Antibody variants against a Photobacterium DUF2787 domain-containing protein

Target sequence: MIEQHYGELQLPLALHRHLEKLLSCYTIPVQATRLVINYRALDYYQTKQGLHPVEIQLKKNGNQWLVVFIASFSFINTHHKSVDVELYFHLINHWCYQPDAGGRCDLLHPAVIDLFHTWVAAFLRHIQYQQFDDISLTILR

Starting antibody Fv, with heavy (HC) and light (LC) chains each numbered sequentially: VH: QVQLVQSGAEVKKPGASVKVSCKAFGYTFTDHRMHWVRQAPGQGLEWVGWIKPSSGPTNYAQKFQGRVTMTRDTSISTAYMELSRLRSDDTAVYYCARSLQNSPPILIWGQGTMVTVSS VL: DIQMTQSPSSVSASVGDRVTIACRASESVVMNLNWYQQRPGKAPQLLIYAAENLESGVPSRFSGSGSGTDFTLTINSLQPEDFATYYCQQLRNGIITFGGGTKLEIK

The two are predicted to dock like this:
């Protein structure tokens, strides 16, 4: 079971359902305490254009999983060899990070909540239309 | 109307190469991946690979690595698949197919091109 | 590449019957599994994408289910136009694999 409520912030219902279904696709050891889900379009790494990769990290809390953060990544320019954080939502501590927009801000601010909901809707649409061709779960510990 | 029109049937001898063309109509050719899928007579579908027409990257099924080359000419909205060192079990209908925009990576299909490899 | 095993390879059924077709992947594809219908002499057509979503214009008698490695296509109350060959197709690591097909024939 994945936690839906993060204080004043609620995980969008469709995202919660997606994550529950995704976790059911894997056998997760009872000892596991940290999971990472990566969503990639592999041609983005080859061409540095197209759909930006996403990472979602979960940690165990009792018998439940908490979403720690949801982040997207991009190449800063075509000369960089690796991706950097483009947008970061920390659900537990209620902050958002946008390096191109002045850095850290309050996730509970109404405009940032609107961004989060809009971003989540777009992310789920990309999943629905199979725009990520590499989705994987990794057990960190 | 979105449409994919393929080149005509080909008869080849073992060891030869074949190049099938696929001309796109009714959409922006460079905005969508083009897939190639073949079907031997009485058999199932077999994915050969895709090309991203905007910049040219390709991805081929392992079975075809080293024998297939996919290219495109963006000035005439045409994709190509060339298969070399043909053998009799390459006899099949070869389809080009496009993902729908904002849709699963499938698929408006061309009419198919029969390639027959016989001695 | 991921192996896709589709069963049965053929099935004989009557109009009005309920048919279930299975597809198994050798590794998890999460929800990246699609179903196609191919009528004789025609190119395939998309029925279901991402395991359970009906493509536009597909009748509601078609349904898909499953995730990970095990997926099913169900046709409730077969119609004459449903006699065709059905293929599953996976997408992982930029690679596409089709199942071997299930031919649905009129009894």
């Amino acid at each position: 079971m994945i936690e839906q409520h993060y204080g004043e912030l609620q995980l969008p219902l469709a995202l919660h359902r997606h994550l529950e279904k995704l976790l059911s696709c894997y056998t997760i050891p009872v000892q596991a305490t940290r999971l990472v889900i990566n969503y990639r379009a592999l041609d983005y790494y080859q061409t540095k254009q197209g759909l930006h990769p996403v990472e979602i990290q979960l940690k165990k809390n009792g018998n439940q999983w908490l979403v720690v953060f949801i982040a997207s990544f991009s190449f800063i320019n075509t000369h960089h060899k690796s991706v950097d954080v483009e947008l970061y939502f920390h659900l537990i501590n209620h902050w958002c990070y946008q390096p191109d927009a002045g850095g850290r801000c309050d996730l509970l601010h109404p405009a940032v909540i609107d961004l989060f909901h809009t971003w989540v809707a777009a992310f789920l649409r990309h999943i629905q239309y199979q725009q990520f061709d590499d989705i994987s779960l990794t057990i960190l510990r | 109307q979105v449409q994919l029109v393929q080149s005509g049937a080909e008869v080849k001898k073992p060891g030869a190469s074949v190049k099938v063309s696929c001309k796109a109509f009714g959409y922006t050719f460079t905005d969508h991946r083009m897939h190639w899928v073949r079907q031997a007579p009485g058999q199932g579908l077999e994915w050969v690979g895709w090309i991203k027409p905007s910049s040219g990257p390709t991805n081929y099924a392992q079975k075809f690595q080293g024998r297939v080359t996919m290219t495109r000419d963006t000035s005439i909205s045409t994709a190509y698949m060339e298969l070399s060192r043909l053998r009799s079990d390459d006899t099949a209908v070869y389809y080009c197919a496009r993902s729908l925009q904002n849709s699963p990576p499938i698929l408006i299909w061309g009419q198919g091109t029969m390639v027959t490899v016989s001695s | 590449d991921i192996q896709m095993t589709q069963s049965p390879s053929s099935v004989s059924a009557s109009v009005g019957d309920r048919v279930t077709i299975a597809c198994r992947a050798s590794e998890s594809v999460v929800m990246n599994l699609n179903w196609y219908q191919q009528r004789p002499g025609k190119a395939p057509q998309l029925l279901i994408y991402a395991a359970e979503n009906l493509e536009s214009g597909v009748p509601s008698r078609f349904s898909g289910s499953g995730s990970g490695t095990d997926f099913t296509l169900t046709i409730n109350s077969l119609q004459p136009e449903d006699f065709a060959t059905y293929y599953c197709q996976q997408l992982r690591n930029g690679i596409i694999t089709f199942g071997g097909g299930t031919k649905l024939e009129i009894k």

All structures and binding outcomes here are computed, and none has been checked by experiment.

1. Q: What does asparagine in place of LC Arg92 do?
A: The candidate ranks better and becomes the template, the design that receives further mutations. Both residues only graze target Asp133 from CDR-L3, so the contacts do not explain the gain.

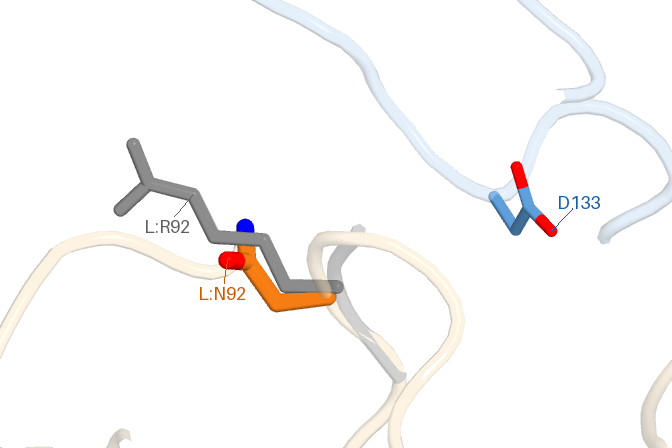
Asparagine in place of LC Arg92 near target Asp133, with the old side chain gray, the new one orange and the target blue. Throughout, dashed lines are the polar contacts of just the one model drawn; the text follows the consensus of the predictions, so the two can differ.

2. Q: How does the template fare with glutamate in place of HC Arg33 and glutamine in place of LC Tyr49?
A: It falls far behind in the prediction, and neither mutation is kept. HC Arg33 forms a salt bridge with target Asp43, which glutamate would probably repel, while the LC Tyr49 ring rests against target Gln128 and Tyr129. The candidate cannot be placed reliably on the target, and either loss could be responsible.

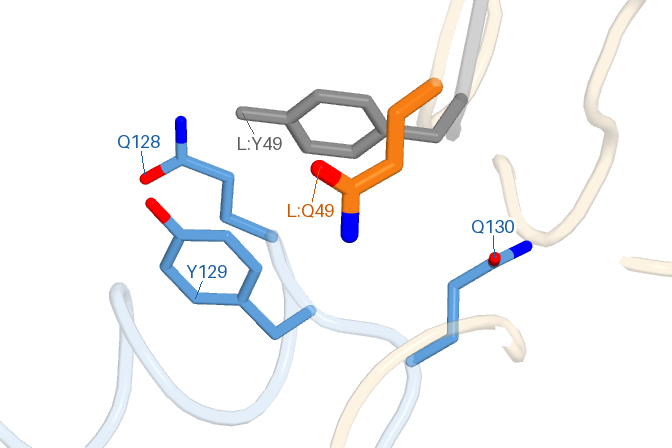
Glutamine in place of LC Tyr49, overlaid on the template's pose beside target Gln128, Tyr129 and Gln130.

3. Q: What about tyrosine in place of LC Leu91 with asparagine in place of LC Gly94?
A: The pair ranks far worse and is dropped. In the template, LC Leu91 lies against target Asp133, and LC Gly94 skims target Leu42 and Asp133. Larger residues may crowd this part of CDR-L3, though their modeled positions are uncertain.

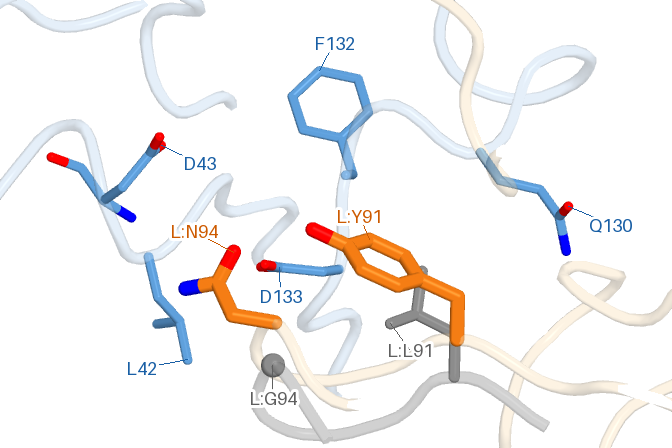
Tyrosine and asparagine in place of LC Leu91 and Gly94, overlaid on the template's pose near target Leu42, Gln130 and Asp133.

4. Q: What follows from phenylalanine in place of HC Pro104 and threonine in place of LC Val30?
A: Predicted affinity is much higher, and both join the template. In CDR-H3, proline only brushes target Tyr129, Gln130 and Gln131, whereas the larger phenylalanine reaches target Asp133. Threonine, branched like valine, keeps the CDR-L1 contacts with target Leu22 and Ile135 and adds target Tyr26. Elsewhere, LC Asn32 gains a hydrogen bond to target Gln130, and HC Leu100 leaves target Tyr129. Fuller packing may explain the gain, but neither mutation can be credited alone.

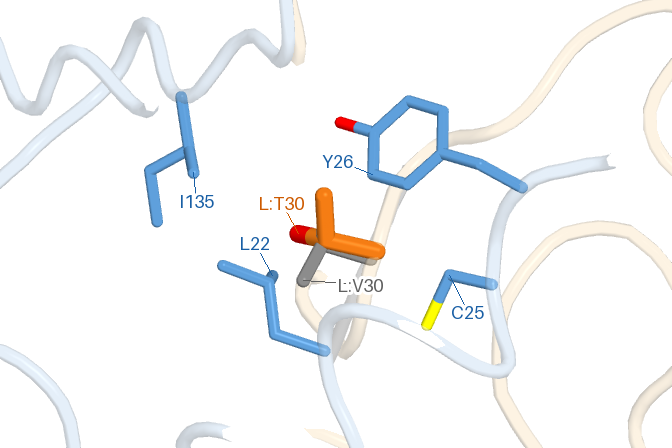
Threonine in place of LC Val30, with target Leu22, Cys25, Tyr26 and Ile135.

5. Q: How does glutamate in place of LC Gly94 compare?
A: It is computed to be strongly unfavorable, so glycine stays. Glycine shares a backbone hydrogen bond with target Asp133. The candidate has no dependable modeled fit, but glutamate plausibly brings both crowding and negative charge to an acidic patch.

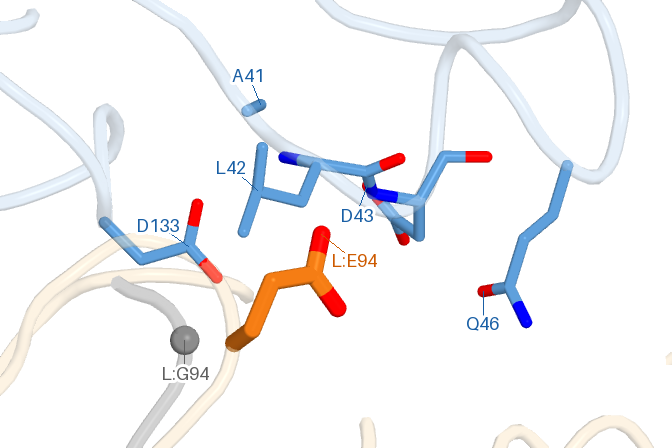
Glutamate in place of LC Gly94, overlaid on the template's pose near target Leu42, Asp43 and Asp133.

6. Q: What happens with arginine in place of HC Ser103 and tyrosine in place of LC Leu33?
A: The candidate ranks far worse, and the template stands. HC Ser103 lightly touches target Tyr129 through Gln131, and LC Leu33 just reaches target Gln130. These slight contacts explain little. Added bulk may disturb either loop, but the new complex is too uncertain to tell.

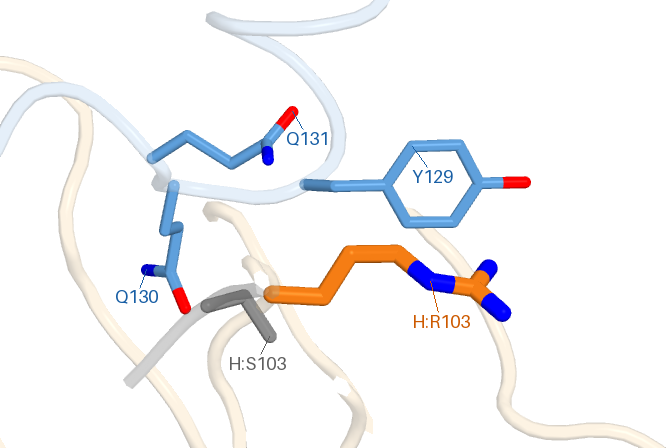
Arginine in place of HC Ser103, with target Tyr129, Gln130 and Gln131.

7. Q: And proline in place of LC Asn32, with phenylalanine in place of LC Tyr49?
A: This is expected to be a much weaker binder and is set aside. LC Asn32 hydrogen-bonds to target Gln130 and the backbone of target Phe132, which proline's side chain cannot do. Phenylalanine retains a ring that could meet target Gln128 and Tyr129. Proline is thus the likelier cause, although no reliable structure or single mutation confirms it.

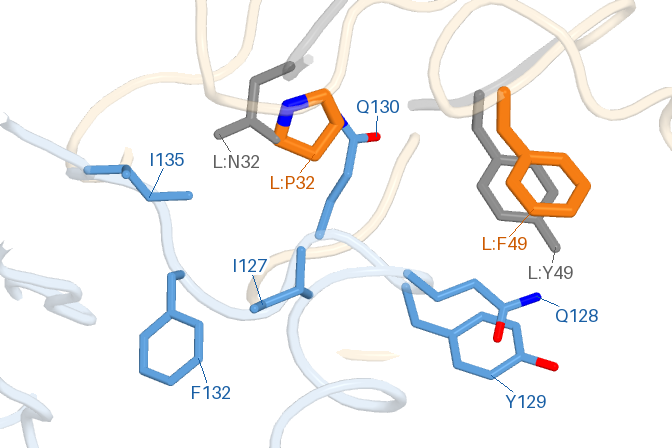
Proline and phenylalanine in place of LC Asn32 and Tyr49, overlaid on the template's pose near target Gln128, Tyr129, Gln130 and Phe132.

8. Q: What is the effect of aspartate in place of LC Asn93?
A: Predicted affinity is lower, so asparagine is retained. The backbone hydrogen bond with target Asp133 survives, but the new carboxylate sits near target Asp134. Since side-chain size hardly changes, charge repulsion is the likely cost.

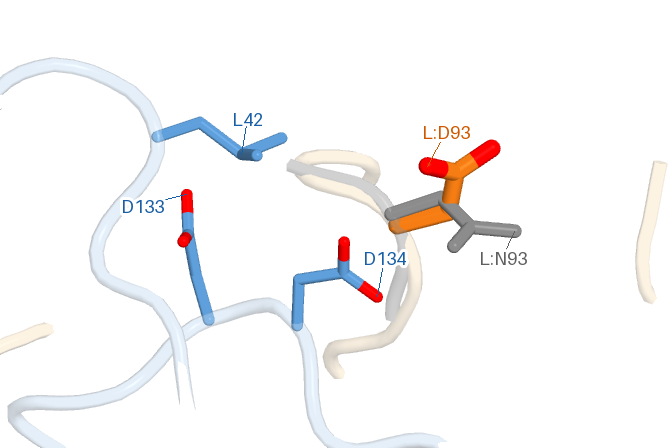
Aspartate in place of LC Asn93, with target Leu42, Asp133 and Asp134.

9. Q: Where does arginine in place of LC Ser28 rank?
A: It ranks far worse and is not kept. From CDR-L1, serine hydrogen-bonds to the backbone of target Cys25. Arginine may be too long to reproduce that close contact, though its placement is unresolved.

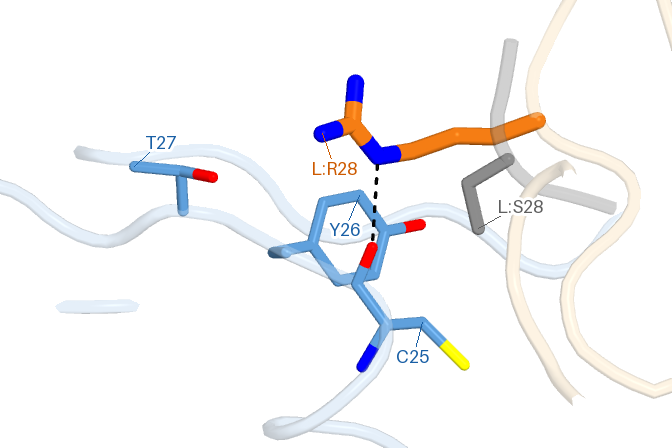
Arginine in place of LC Ser28, with target Cys25, Tyr26 and Thr27.

10. Q: What comes of glutamine in place of LC Glu52 and methionine in place of LC Leu91?
A: Together they are computed to be strongly unfavorable, and both are dropped. Glutamine lacks the charge behind the CDR-L2 salt bridge to target Lys21, and flexible methionine may fit target Asp133 less snugly than leucine. No trustworthy complex emerges, and the two effects cannot be separated.

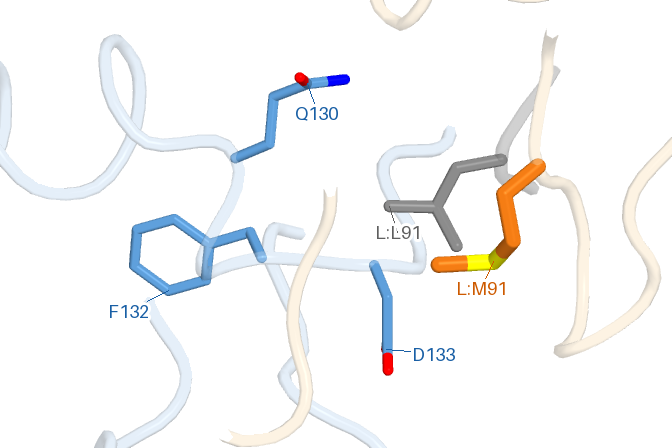
Methionine in place of LC Leu91, with target Gln130, Phe132 and Asp133.

11. Q: How does isoleucine in place of HC Pro105 fare?
A: It comes out ahead in the prediction and enters the template. Proline rests on target Gln130, while isoleucine also covers target Tyr129. HC Phe104 gains a backbone hydrogen bond with target Gln130, HC Trp50 meets target Asp43, and HC Leu100 returns to target Tyr129. In exchange, LC Asn32 loses both hydrogen bonds and LC Ala50 leaves target Gln130. Removing proline's constraint may let CDR-H3 settle more closely.

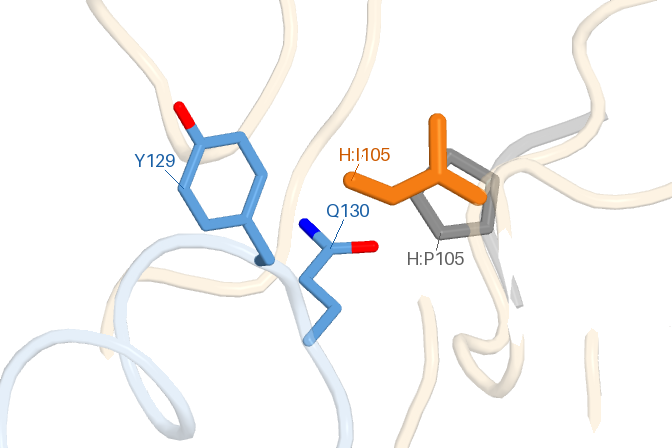
Isoleucine in place of HC Pro105, with target Tyr129 and Gln130.

12. Q: What does glutamine in place of HC Ser103 do?
A: Predicted affinity is much lower, so serine stays. Either residue only brushes target Tyr129 through Gln131, but the contacts just gained by HC Trp50, Leu100 and Phe104 disappear. This suggests that a small residue here helps seat the loop.

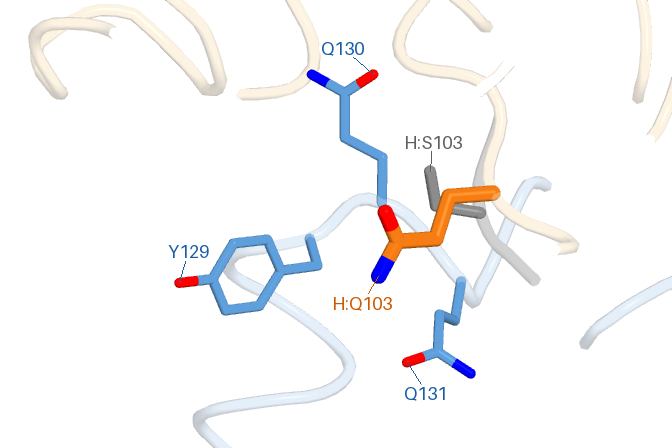
Glutamine in place of HC Ser103, with target Tyr129, Gln130 and Gln131.

13. Q: What about valine in place of HC Pro57?
A: The candidate ranks about level, and the template keeps proline. Both residues lie against target Thr47, so either compact nonpolar side chain seems to serve this CDR-H2 position.

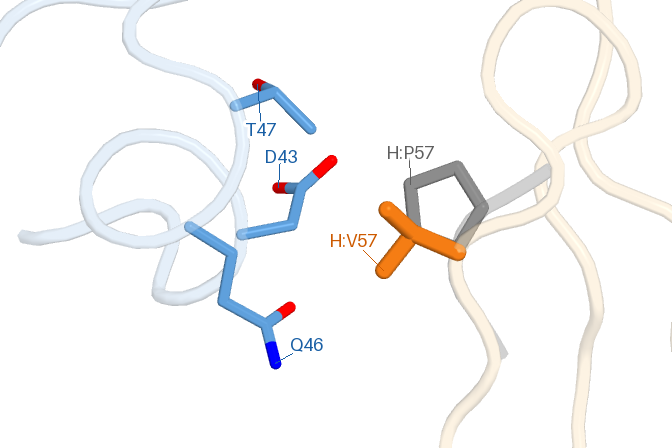
Valine in place of HC Pro57, with target Asp43, Gln46 and Thr47.

14. Q: What happens with arginine in place of both LC Leu91 and LC Asn93?
A: The candidate comes out far behind in the prediction and is discarded. Both original residues engage target Asp133, leucine by packing and asparagine through its backbone. Two long side chains may overfill the site despite their complementary charge, but the modeled arrangement is unreliable.

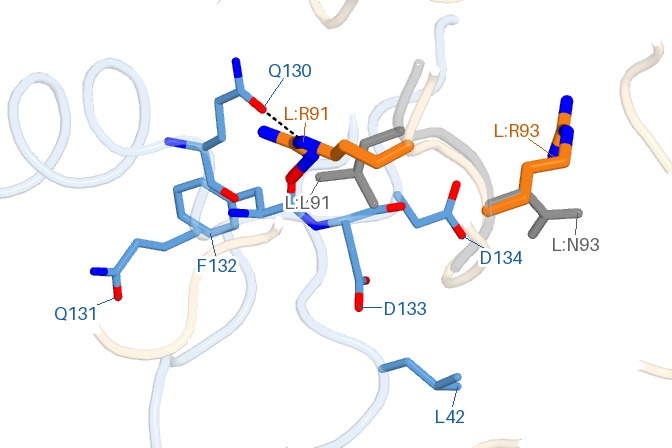
Arginines in place of LC Leu91 and Asn93, near target Gln130, Asp133 and Asp134.

15. Q: How does asparagine in place of LC Leu91 compare?
A: It ranks far worse, so leucine remains. Asparagine trades packing against target Asp133 for a hydrogen bond to target Gln130, and LC Asn32 regains its bond to target Phe132. However, HC Trp50, HC Phe104 and LC Ser28 lose contacts with target Asp43, Gln131 and Cys25, respectively. The added hydrogen bonds apparently cannot replace leucine's nonpolar fit.

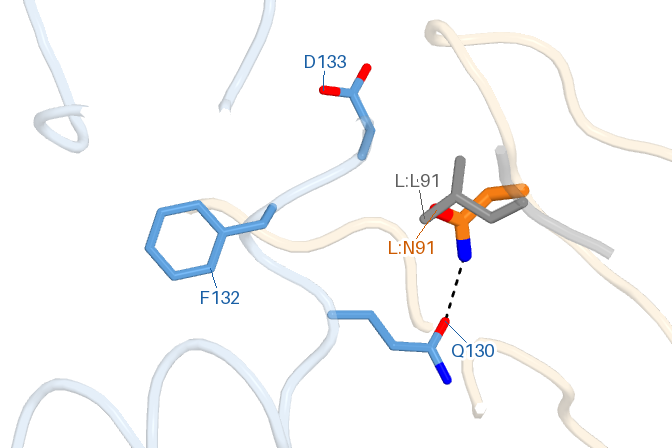
Asparagine in place of LC Leu91, with target Gln130, Phe132 and Asp133.

16. Q: What follows from glycine in place of HC Asn102 and lysine in place of LC Asn93?
A: This is expected to be a stronger binder, and both are kept. The two positions retain their backbone hydrogen bonds to target Gln131 and Asp133, respectively. LC Asn92 gains a bond to the backbone of target Ile135, while HC Leu100 leaves target Tyr129. Lysine may suit the nearby acids and glycine may ease the loop, but their shares are unknown.

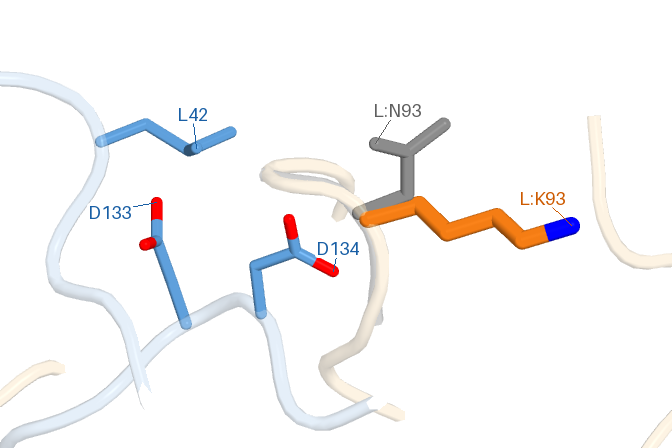
Lysine in place of LC Asn93, with target Leu42, Asp133 and Asp134.

Candidate 16 is the best overall and ranks far better than the start. It carries HC Gly102, Phe104 and Ile105 with LC Thr30, Asn92 and Lys93.

Final sequence: VH: QVQLVQSGAEVKKPGASVKVSCKAFGYTFTDHRMHWVRQAPGQGLEWVGWIKPSSGPTNYAQKFQGRVTMTRDTSISTAYMELSRLRSDDTAVYYCARSLQGSFIILIWGQGTMVTVSS VL: DIQMTQSPSSVSASVGDRVTIACRASESVTMNLNWYQQRPGKAPQLLIYAAENLESGVPSRFSGSGSGTDFTLTINSLQPEDFATYYCQQLNKGIITFGGGTKLEIK

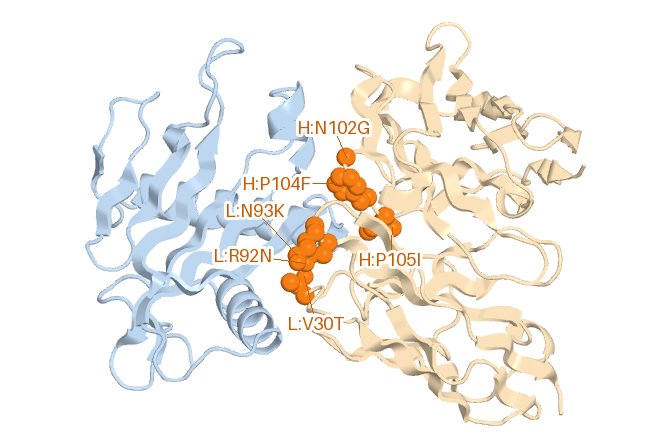
The final complex, with the target pale blue, the binder pale orange and side chains that differ from the start as orange spheres.

The predictions favor a binder that holds target Tyr129 through Ile135 with both CDR3 loops. On HC, that means aromatic Phe104 and branched Ile105 beside small Gly102 and Ser103. On LC, it means nonpolar Leu91, polar Asn92 and backbone hydrogen bonds from Lys93 and Gly94. Around this core, the favored design pairs HC Arg33 and Lys52 with target Asp43, and LC Glu52 with target Lys21. Compact LC Ser28 and Thr30 meet the patch around target Tyr26, and the LC Tyr49 ring meets target Tyr129. Several of these preferences rest only on paired mutations or modeled contacts.

The predictions disfavor acidic residues at LC 93 and 94, long side chains at HC 103 and LC 28, and giving up leucine at LC 91, even for an extra hydrogen bond.